Mutating a minibinder against a DUF1854 domain-containing protein

Our target is a DUF1854 domain-containing protein from a Gemmatimonadota bacterium.

Here is the target sequence: MQQHHKLAAEITYLDPDKARFFVDAFEDLNLELAEDQTYSRVRVKRAFPLSCDDCFIVVQDRQGKEIGSLARLDALDRDSRQAVEDELERAYFTPRIQRIAKVTTANRVPRWEVETDRGPRAFEIYSSHRNSDVRLLGGGRVIVQDADGNRYEIPDYRHLDPASQALVEEML

And here is the 68-residue minibinder we start from: GEKILIIDLKNFVSLKLSKSTRKRLLLTALKSGREVRVIGKDGTIKEVEFTKIEQLESPVEEAEADFR

Modelled complex:
């Protein structure tokens, strides 16, 4: 029984020496494998988006069906790596909060006005579960998810100005 | 940072990986030499010192069952 799982698992990694990723004129990511096998509009996802940006990348076809996985991006050729990295950067865009200018509440919905490394942002936080939208990950790292699903990071909330730090602590 | 591998159960289940791919990724995480942490669907962090894949598979299977 255990041997059957081992055999099935061996077909899930793409060979980085044979995989070629490229972006076409429509800005779609495509994958070409050896033997002229091409997948258009592939999807790339991080298996561990909070801890490894460039490892364990899941590759899916346009219907979301698994094609395979990449253990490390740095094993791909330069152009393929750049194509995948660009897509991951777009999909996992996460501004870093540098200061919380204001938190206001209307009808029990907090609205944050923040300064980030990508410009100012204003957003609302809704949660059916109190701790699902503001998460402390260790080392002072906080991930904030707004009502629209956008993500924001505070690398270490203890290094924010005292007013911002106090506001984060109220939401934890 | 790079010494820690975080498994966010909500995210991990959403990838809809085959059981064989999921097991292979979890085995690879255990053999990586990184300290593995699991974030449950409620956002709580569970630090786990691992020698056995079952310690990762059980939380993932429980989270997946809630996903239906």
């Amino acid at each position: 029984m255990q041997q059957h799982h081992k055999l099935a698992a061996e077909i899930t990694y793409l060979d980085p020496d044979k995989a070629r990723f490229f972006v076409d004129a429509f800005e779609d990511l495509n994958l070409e494998l050896a033997e002229d096998q091409t997948y258009s509009r592939v999807r790339v996802k991080r298996a561990f988006p909070l801890s490894c940006d460039d490892c364990f990348i899941v590759v899916q076809d346009r219907q979301g069906k698994e094609i395979g996985s990449l253990a490390r991006l740095d094993a791909l050729d330069r152009d393929s790596r750049q194509a995948v990295e660009d897509e991951l950067e777009r999909a996992y865009f996460t501004p870093r909060i540098q200061r919380i200018a204001k938190v206001t509440t209307a009808n029990r919905v907090p609205r944050w006005e923040v300064e980030t490394d990508r410009g100012p942002r204003a957003f609302e936080i809704y949660s059916s579960h109190r701790n699902s939208d503001v998460r402390l990950l260790g080392g002072g790292r906080v991930i904030v998810q707004d009502a629209d699903g956008n993500r924001y990071e505070i690398p270490d909330y203890r290094h924010l100005d005292p007013a911002s730090q106090a506001l984060v602590e109220e939401m934890l | 940072g790079e010494k820690i591998l975080i498994i966010d159960l909500k995210n991990f289940v959403s990838l809809k990986l085959s059981k064989s791919t999921r097991k292979r990724l979890l085995l690879t995480a255990l053999k990586s030499g990184r300290e593995v942490r699991v974030i449950g669907k409620d956002g709580t962090i569970k630090e786990v010192e691992f020698t056995k894949i079952e310690q990762l598979e059980s939380p993932v299977e429980e989270a997946e069952a809630d996903f239906r």

Every structure and every effect on binding here is computed with a model rather than measured.

We begin with Leu25Ala, in the binder's second helix, and this mutant is predicted to bind far worse than the starting design. The leucine rests against the target's Phe56, and with alanine the binder can no longer be placed reliably on the target. In this sequence context, at least, the larger side chain seems to help seat the helix. The starting sequence remains our working design.

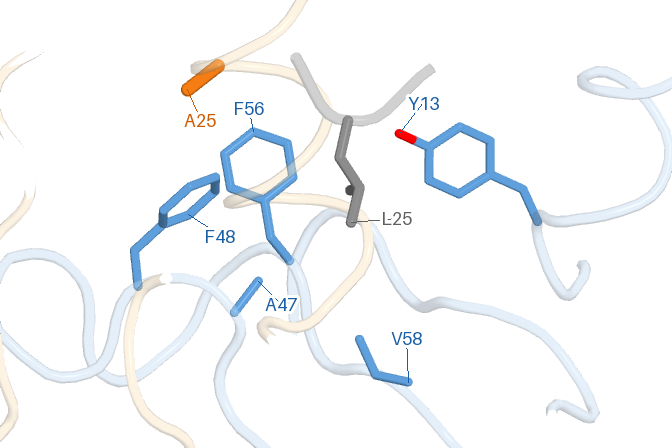
Leu25Ala is overlaid on the earlier design's pose, with the old side chain in gray, the new one in orange, and target residues including Phe48 and Phe56 in blue. Here and below, any dashes link polar atoms that lie close in one sampled model; the text counts only contacts that most of the models share.

Next door, Arg24Gln leaves predicted binding about the same. The arginine lies against the target's Tyr13 and hydrogen-bonds to its backbone at Glu10, whereas glutamine leans on target Ile11. The binder's Phe12 also loses contact with target Phe48. The arginine's particular contacts look replaceable, but the mutation is not kept.

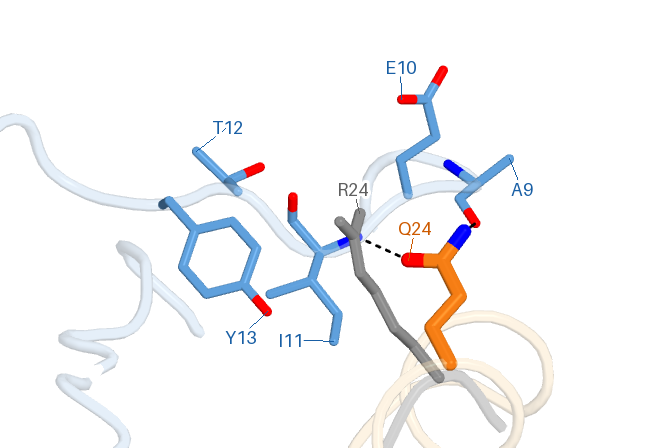
Arg24Gln is shown beside target residues Ala9 through Tyr13.

Ile53Leu, in the binder's third helix, outperforms the working design in silico. Neither side chain makes lasting contact with the target. Elsewhere, the binder's Arg34 gains a hydrogen bond to the backbone of target Ser51, and its Ser18 loses one to target Glu66. Any effect is presumably indirect, and the contacts do not clearly explain it. We carry Leu53 forward.

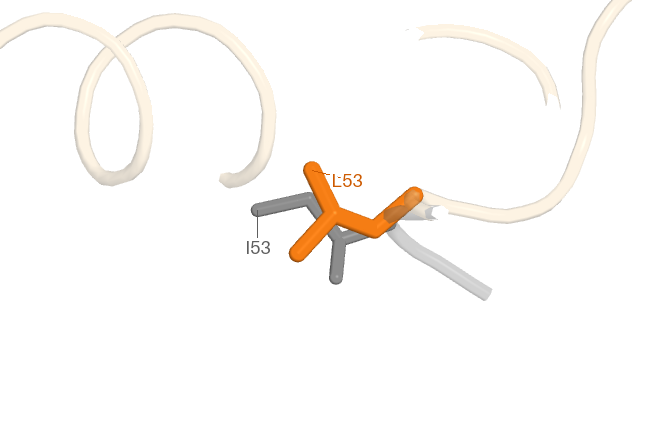
Ile53Leu is shown with no target residue near enough to draw.

With Arg34Lys, in a binder loop, the mutant performs on a par with the working design in silico. Lysine only grazes the target's Ser51, giving up the hydrogen bond that arginine makes to the backbone there. That suggests the bond contributes little by itself. We stay with arginine.

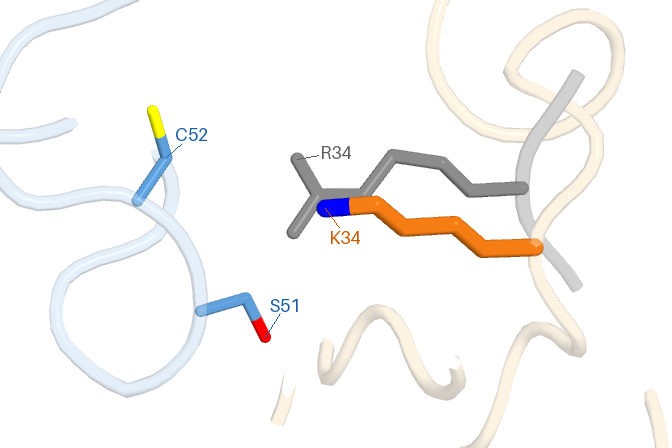
Arg34Lys appears next to the target's Ser51 and Cys52.

Now we combine Leu5Glu in the binder's first strand, Asn11Asp in its first helix and Arg24Ile in its second. Together they underperform badly in silico. Beforehand, Leu5 contacts target Phe48, Asn11 contacts target Pro49, and Arg24 now just brushes target Ala9, Ile11 and Thr12. Afterward, no dependable binding arrangement emerges. Putting a negative charge against an aromatic ring is a plausible cause, but we cannot separate the three mutations, and all are dropped.

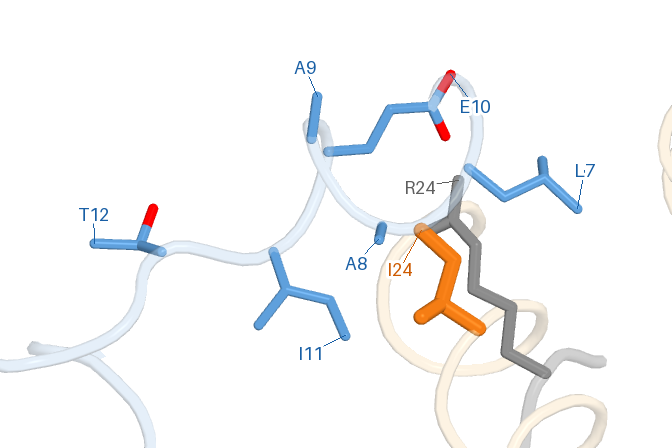
Arg24Ile is shown with target residues Leu7 through Thr12.

Leu17Tyr, in the loop between the binder's first two helices, is predicted to bind much worse. Leucine sits against the target's Val58. Tyrosine keeps that contact, reaches target Glu66 and hydrogen-bonds to target Ser69. Added contacts are therefore no guarantee of improvement. Perhaps the bulky, rigid ring fits this spot less comfortably, though the contacts alone do not show it. Leucine stays.

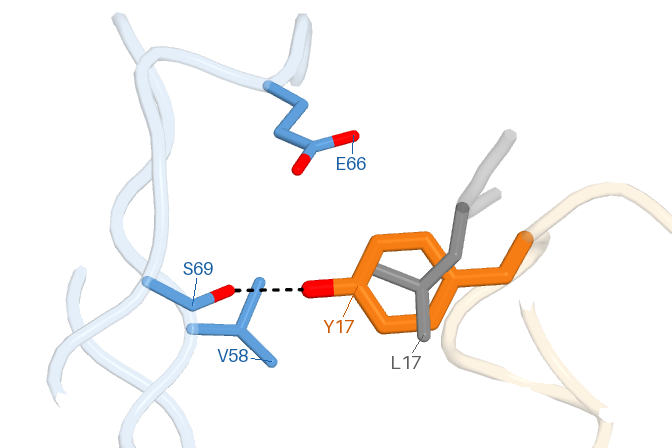
Leu17Tyr is drawn among the target's Val58, Glu66 and Ser69.

The next mutant joins Arg24Lys in the second helix with two loop mutations, Arg34His and Gly43Ile, and it underperforms by a wide margin in silico. Lys24 settles against target Glu10 and Ile11, where arginine made only glancing contact. His34 loses the bond to target Ser51 and skims target Phe56, while Ile43 lacks even glycine's faint contact with target Arg135. The whole binder shifts, bringing its Leu5 onto target Phe56, its Leu25 onto target Ala47, and its Thr28 into a hydrogen bond with target Tyr13. The new placement may be less favorable, but no single mutation can be blamed, and none is kept.

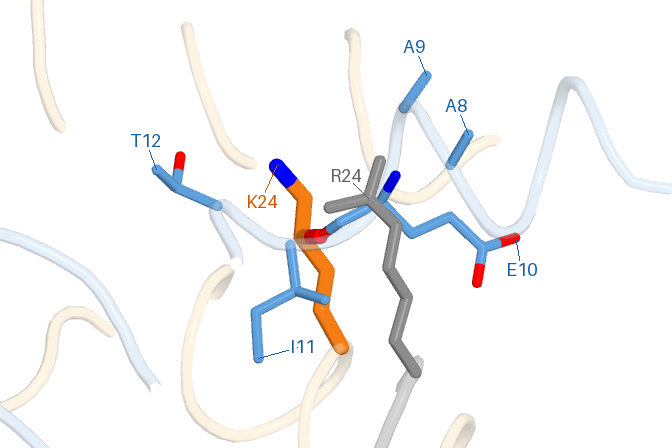
Arg24Lys is shown alongside target residues Ala8 through Thr12.

In the binder's second strand, Ile39Val is predicted to bind worse. Isoleucine lightly touches the target's Leu50, Arg135 and Leu137, while valine makes firmer contact with Leu137 alone. The binder's Asp8 also meets target Leu50, and its Asn11 hydrogen-bonds to the backbone of target Ala47. These gains do not explain the decline, and we retain isoleucine.

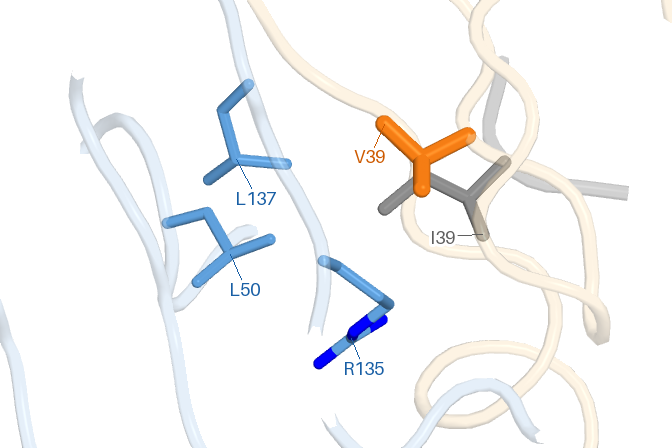
Ile39Val appears with the target's Leu50, Arg135 and Leu137.

Thr21Gln, in the second helix, underperforms the working design in silico. Threonine both touches the target's Glu66 and hydrogen-bonds to it. Glutamine still touches Glu66 but bonds to the backbone of target Gly68 instead. New hydrogen bonds from binder Asn11 to target Ala47 and from binder Ser18 to Glu66 apparently do not compensate. The short hydroxyl side chain may simply be better placed for that carboxylate, and threonine remains.

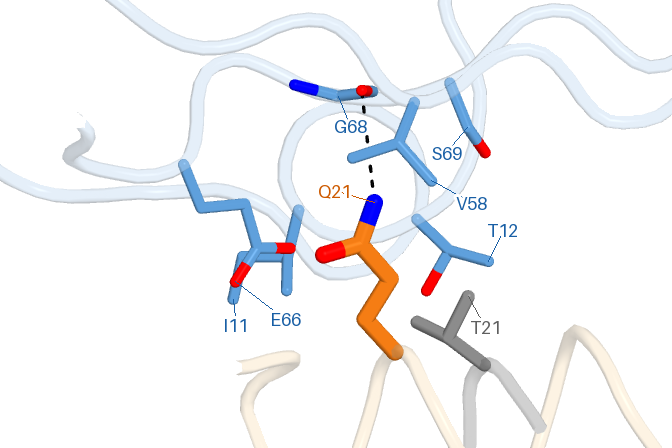
Thr21Gln is shown with nearby target residues, including Glu66 and Gly68.

Farther along that helix, Ala29Leu gives a mutant that is predicted to bind worse. Both residues contact the target's Phe48, so the extra bulk finds no new partner, and the binder's Arg34 loses its bond to target Ser51. A reasonable inference is that leucine crowds a space that alanine already fills. We keep alanine.

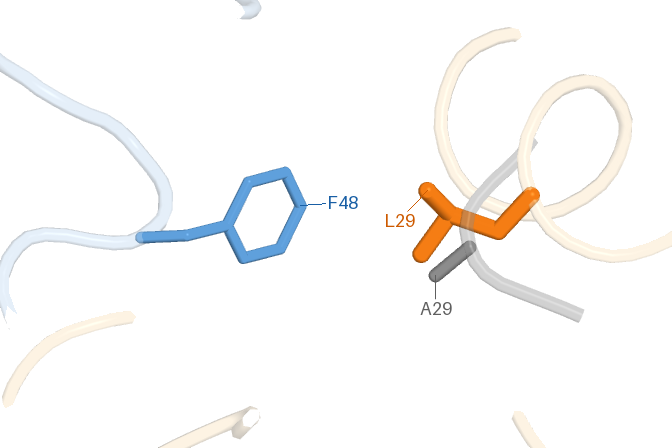
Ala29Leu is drawn beside the target's Phe48.

Back on the first strand, Ile6Lys underperforms severely in silico. The residue's backbone hydrogen bond to target Ser51 survives, but its side chain leaves target Leu50 for Ser51. The binder's Arg34 loses its own bond to Ser51, while its Leu5 and Arg24 pick up target Phe56 and Thr12, respectively. The likely cost is trading a hydrophobic contact for a charge beside a nonpolar patch. The working design is unchanged.

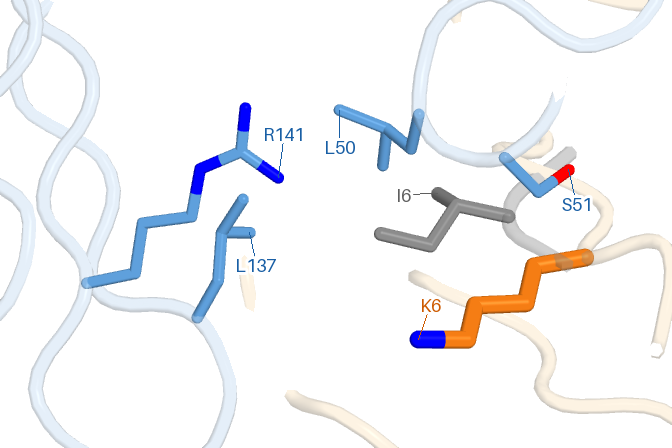
Ile6Lys is shown with the target's Leu50, Ser51, Leu137 and Arg141.

One position earlier, Leu5Phe is predicted to bind better. Leucine contacts the target's Phe48, and phenylalanine keeps that partner while extending to target Ser51. The binder's Asn11 also gains a hydrogen bond to the backbone of target Ala47. A broad aromatic ring probably covers this target loop more fully. Phe5 joins Leu53 in the working design.

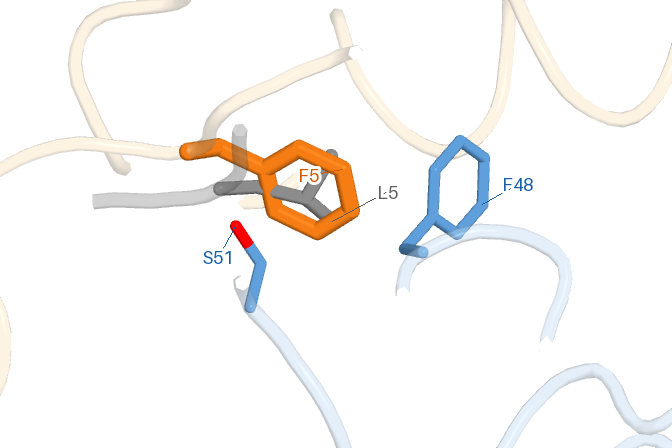
Leu5Phe appears against the target's Phe48 and Ser51.

Lys41Arg, in a binder loop, makes essentially no difference in silico. Neither residue holds a contact with the target, and both are positively charged, so the interface has little reason to respond. We leave the lysine in place.

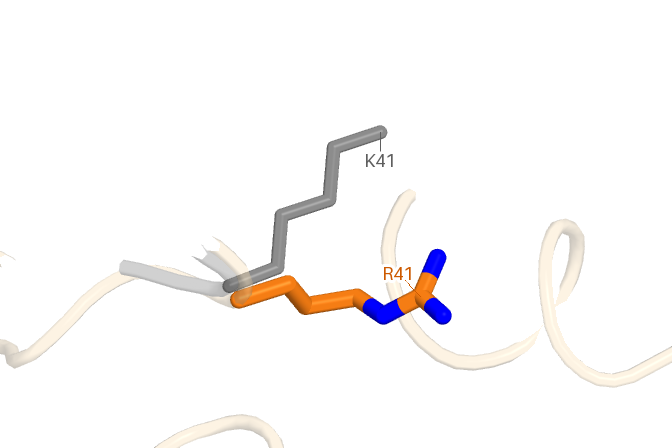
Lys41Arg is shown without target residues, as none lies close by.

Now take Asn11Glu in the first helix together with Ser20Ala and Leu25Ala in the second. In silico, this mutant outperforms the working design. Position 11 exchanges its contacts with target Ala47 and Pro49 for a salt bridge to target Arg151. Position 20 gives up a faint contact with target Thr12, and Ala25 still meets target Phe48 and Phe56, as the leucine did. Meanwhile, the binder's Phe5 reaches target Cys52, and its Thr21 and Arg24 close onto Phe56.

Recall that Leu25Ala alone is predicted to bind far worse in the starting design. Here, other changes may hold the binder in place and let the smaller residue bring the helix closer. We cannot tell whether alanine helps or is merely tolerated, or which mutation earns the gain. All three go forward.

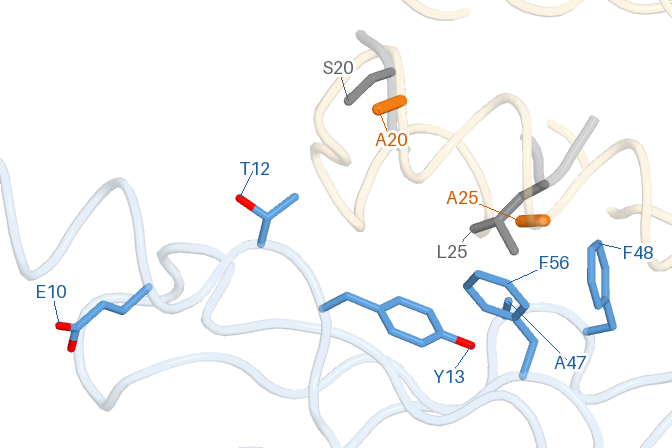
Leu25Ala and Ser20Ala are shown with target residues including Thr12, Phe48 and Phe56.

For Ile45Val, in a binder loop, predicted binding holds roughly level. Valine contacts the target's Leu137 just as isoleucine does, although the binder's Ile6 slips off target Leu50. Either branched hydrophobic residue seems adequate here, and we continue with isoleucine.

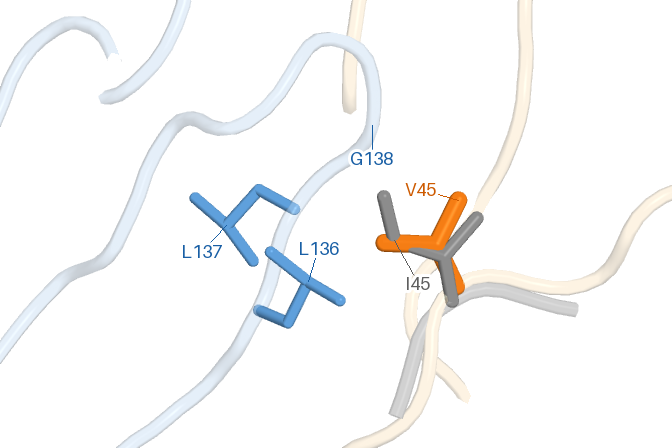
Ile45Val is drawn next to the target's Leu136, Leu137 and Gly138.

Returning to the first strand, Phe5Pro is predicted to bind far worse. The ring spans the target's Phe48, Ser51 and Cys52, whereas proline scarcely reaches Ser51. The binder's Ile6 trades target Leu137 for contact with Ser51, and its Arg34 loses the bond to that serine's backbone. Proline removes much of the hydrophobic surface and, with its constrained backbone, may also distort the strand. Phenylalanine stays.

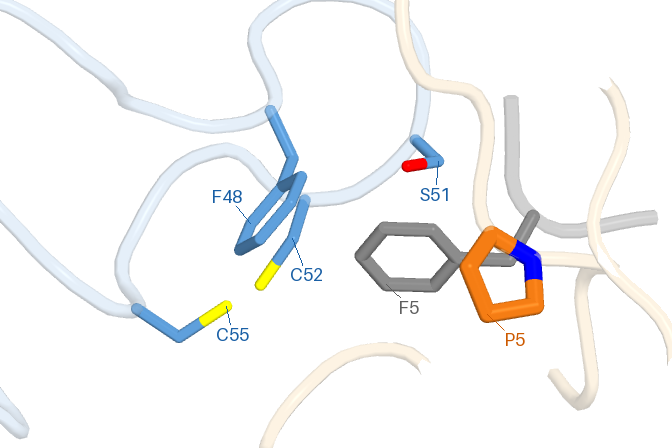
Phe5Pro appears with the target's Phe48, Ser51, Cys52 and Cys55.

Leu17Asn, in the loop after the first helix, greatly underperforms in silico. Leucine's contact with target Val58 disappears, and asparagine finds no stable partner. The binder moves, and its Ile6 comes away from target Leu50. Taken with the tyrosine mutant, this suggests a site suited to a medium-sized, nonpolar side chain. We keep leucine.

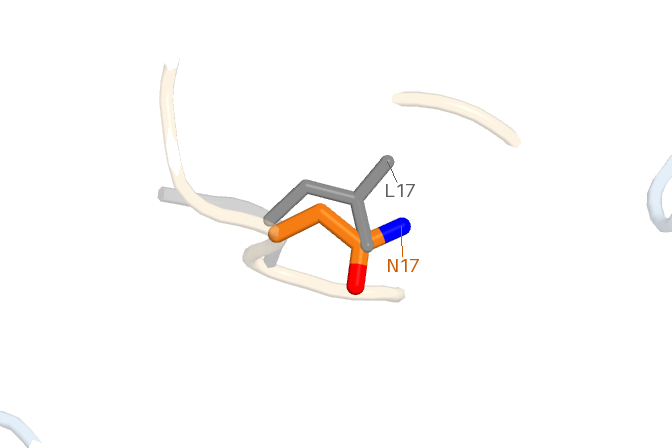
Leu17Asn is shown with the old binder overlaid on the new pose and no target residue within drawing range.

With Asp8Ser, in the first strand, the binder is predicted to bind much worse. Aspartate forms salt bridges with the target's Arg135 and Arg151, and with serine the binder's position becomes uncertain. A neutral hydroxyl cannot balance those positive charges, so the carboxylate probably acts as an anchor. Aspartate is retained.

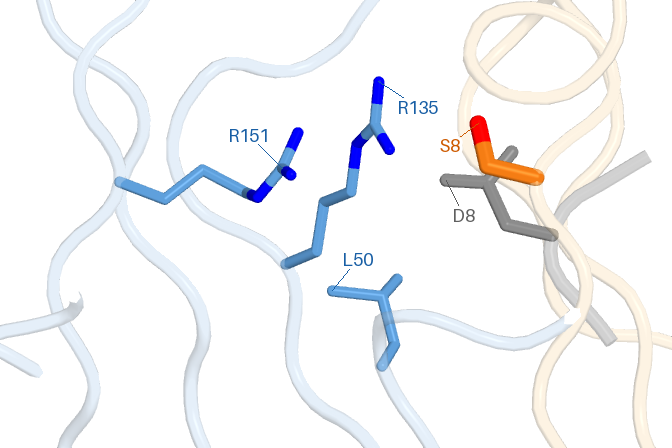
Asp8Ser is shown with the target's Leu50, Arg135 and Arg151.

The best design overall thus carries Leu5Phe, Asn11Glu, Ser20Ala, Leu25Ala and Ile53Leu. It is predicted to bind far better than the starting design, and its interface is modelled with confidence.

Its sequence is: GEKIFIIDLKEFVSLKLSKATRKRALLTALKSGREVRVIGKDGTIKEVEFTKLEQLESPVEEAEADFR

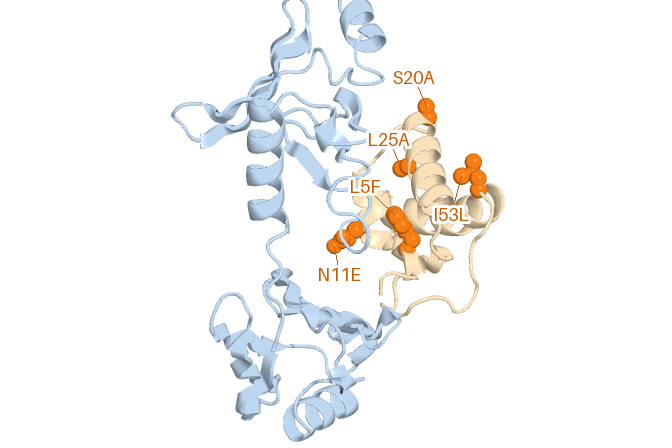
The whole final complex is shown with the target in pale blue, the binder in pale orange, and the side chains that differ from the start as orange spheres.

So what does this target want from a binder? The predictions favor hydrophobic cover over the target's Phe48 and Phe56. An aromatic ring at binder position 5 meets Phe48 alongside the binder's Ile7, Phe12, Ala25 and Ala29, while the second helix lies across Phe56. They also favor aliphatic residues nearby: isoleucine at binder position 6 for target Leu50 and Leu137, leucine at 17 for target Val58, isoleucine over valine at 39, and either of those at 45.

Among polar contacts, the predictions favor aspartate at binder position 8, facing target Arg135 and Arg151, and threonine at 21 for target Glu66. Glutamate at 11 and alanine at 20 and 25 are supported only as a group, while conservative swaps at 34 and 41 change little. On the binder, they argue against proline and probably a negative charge at 5, lysine at 6, losing the charge at 8, a bulky or polar residue at 17, a longer side chain at 21 or 29, and shrinking position 25 without regard to the surrounding sequence.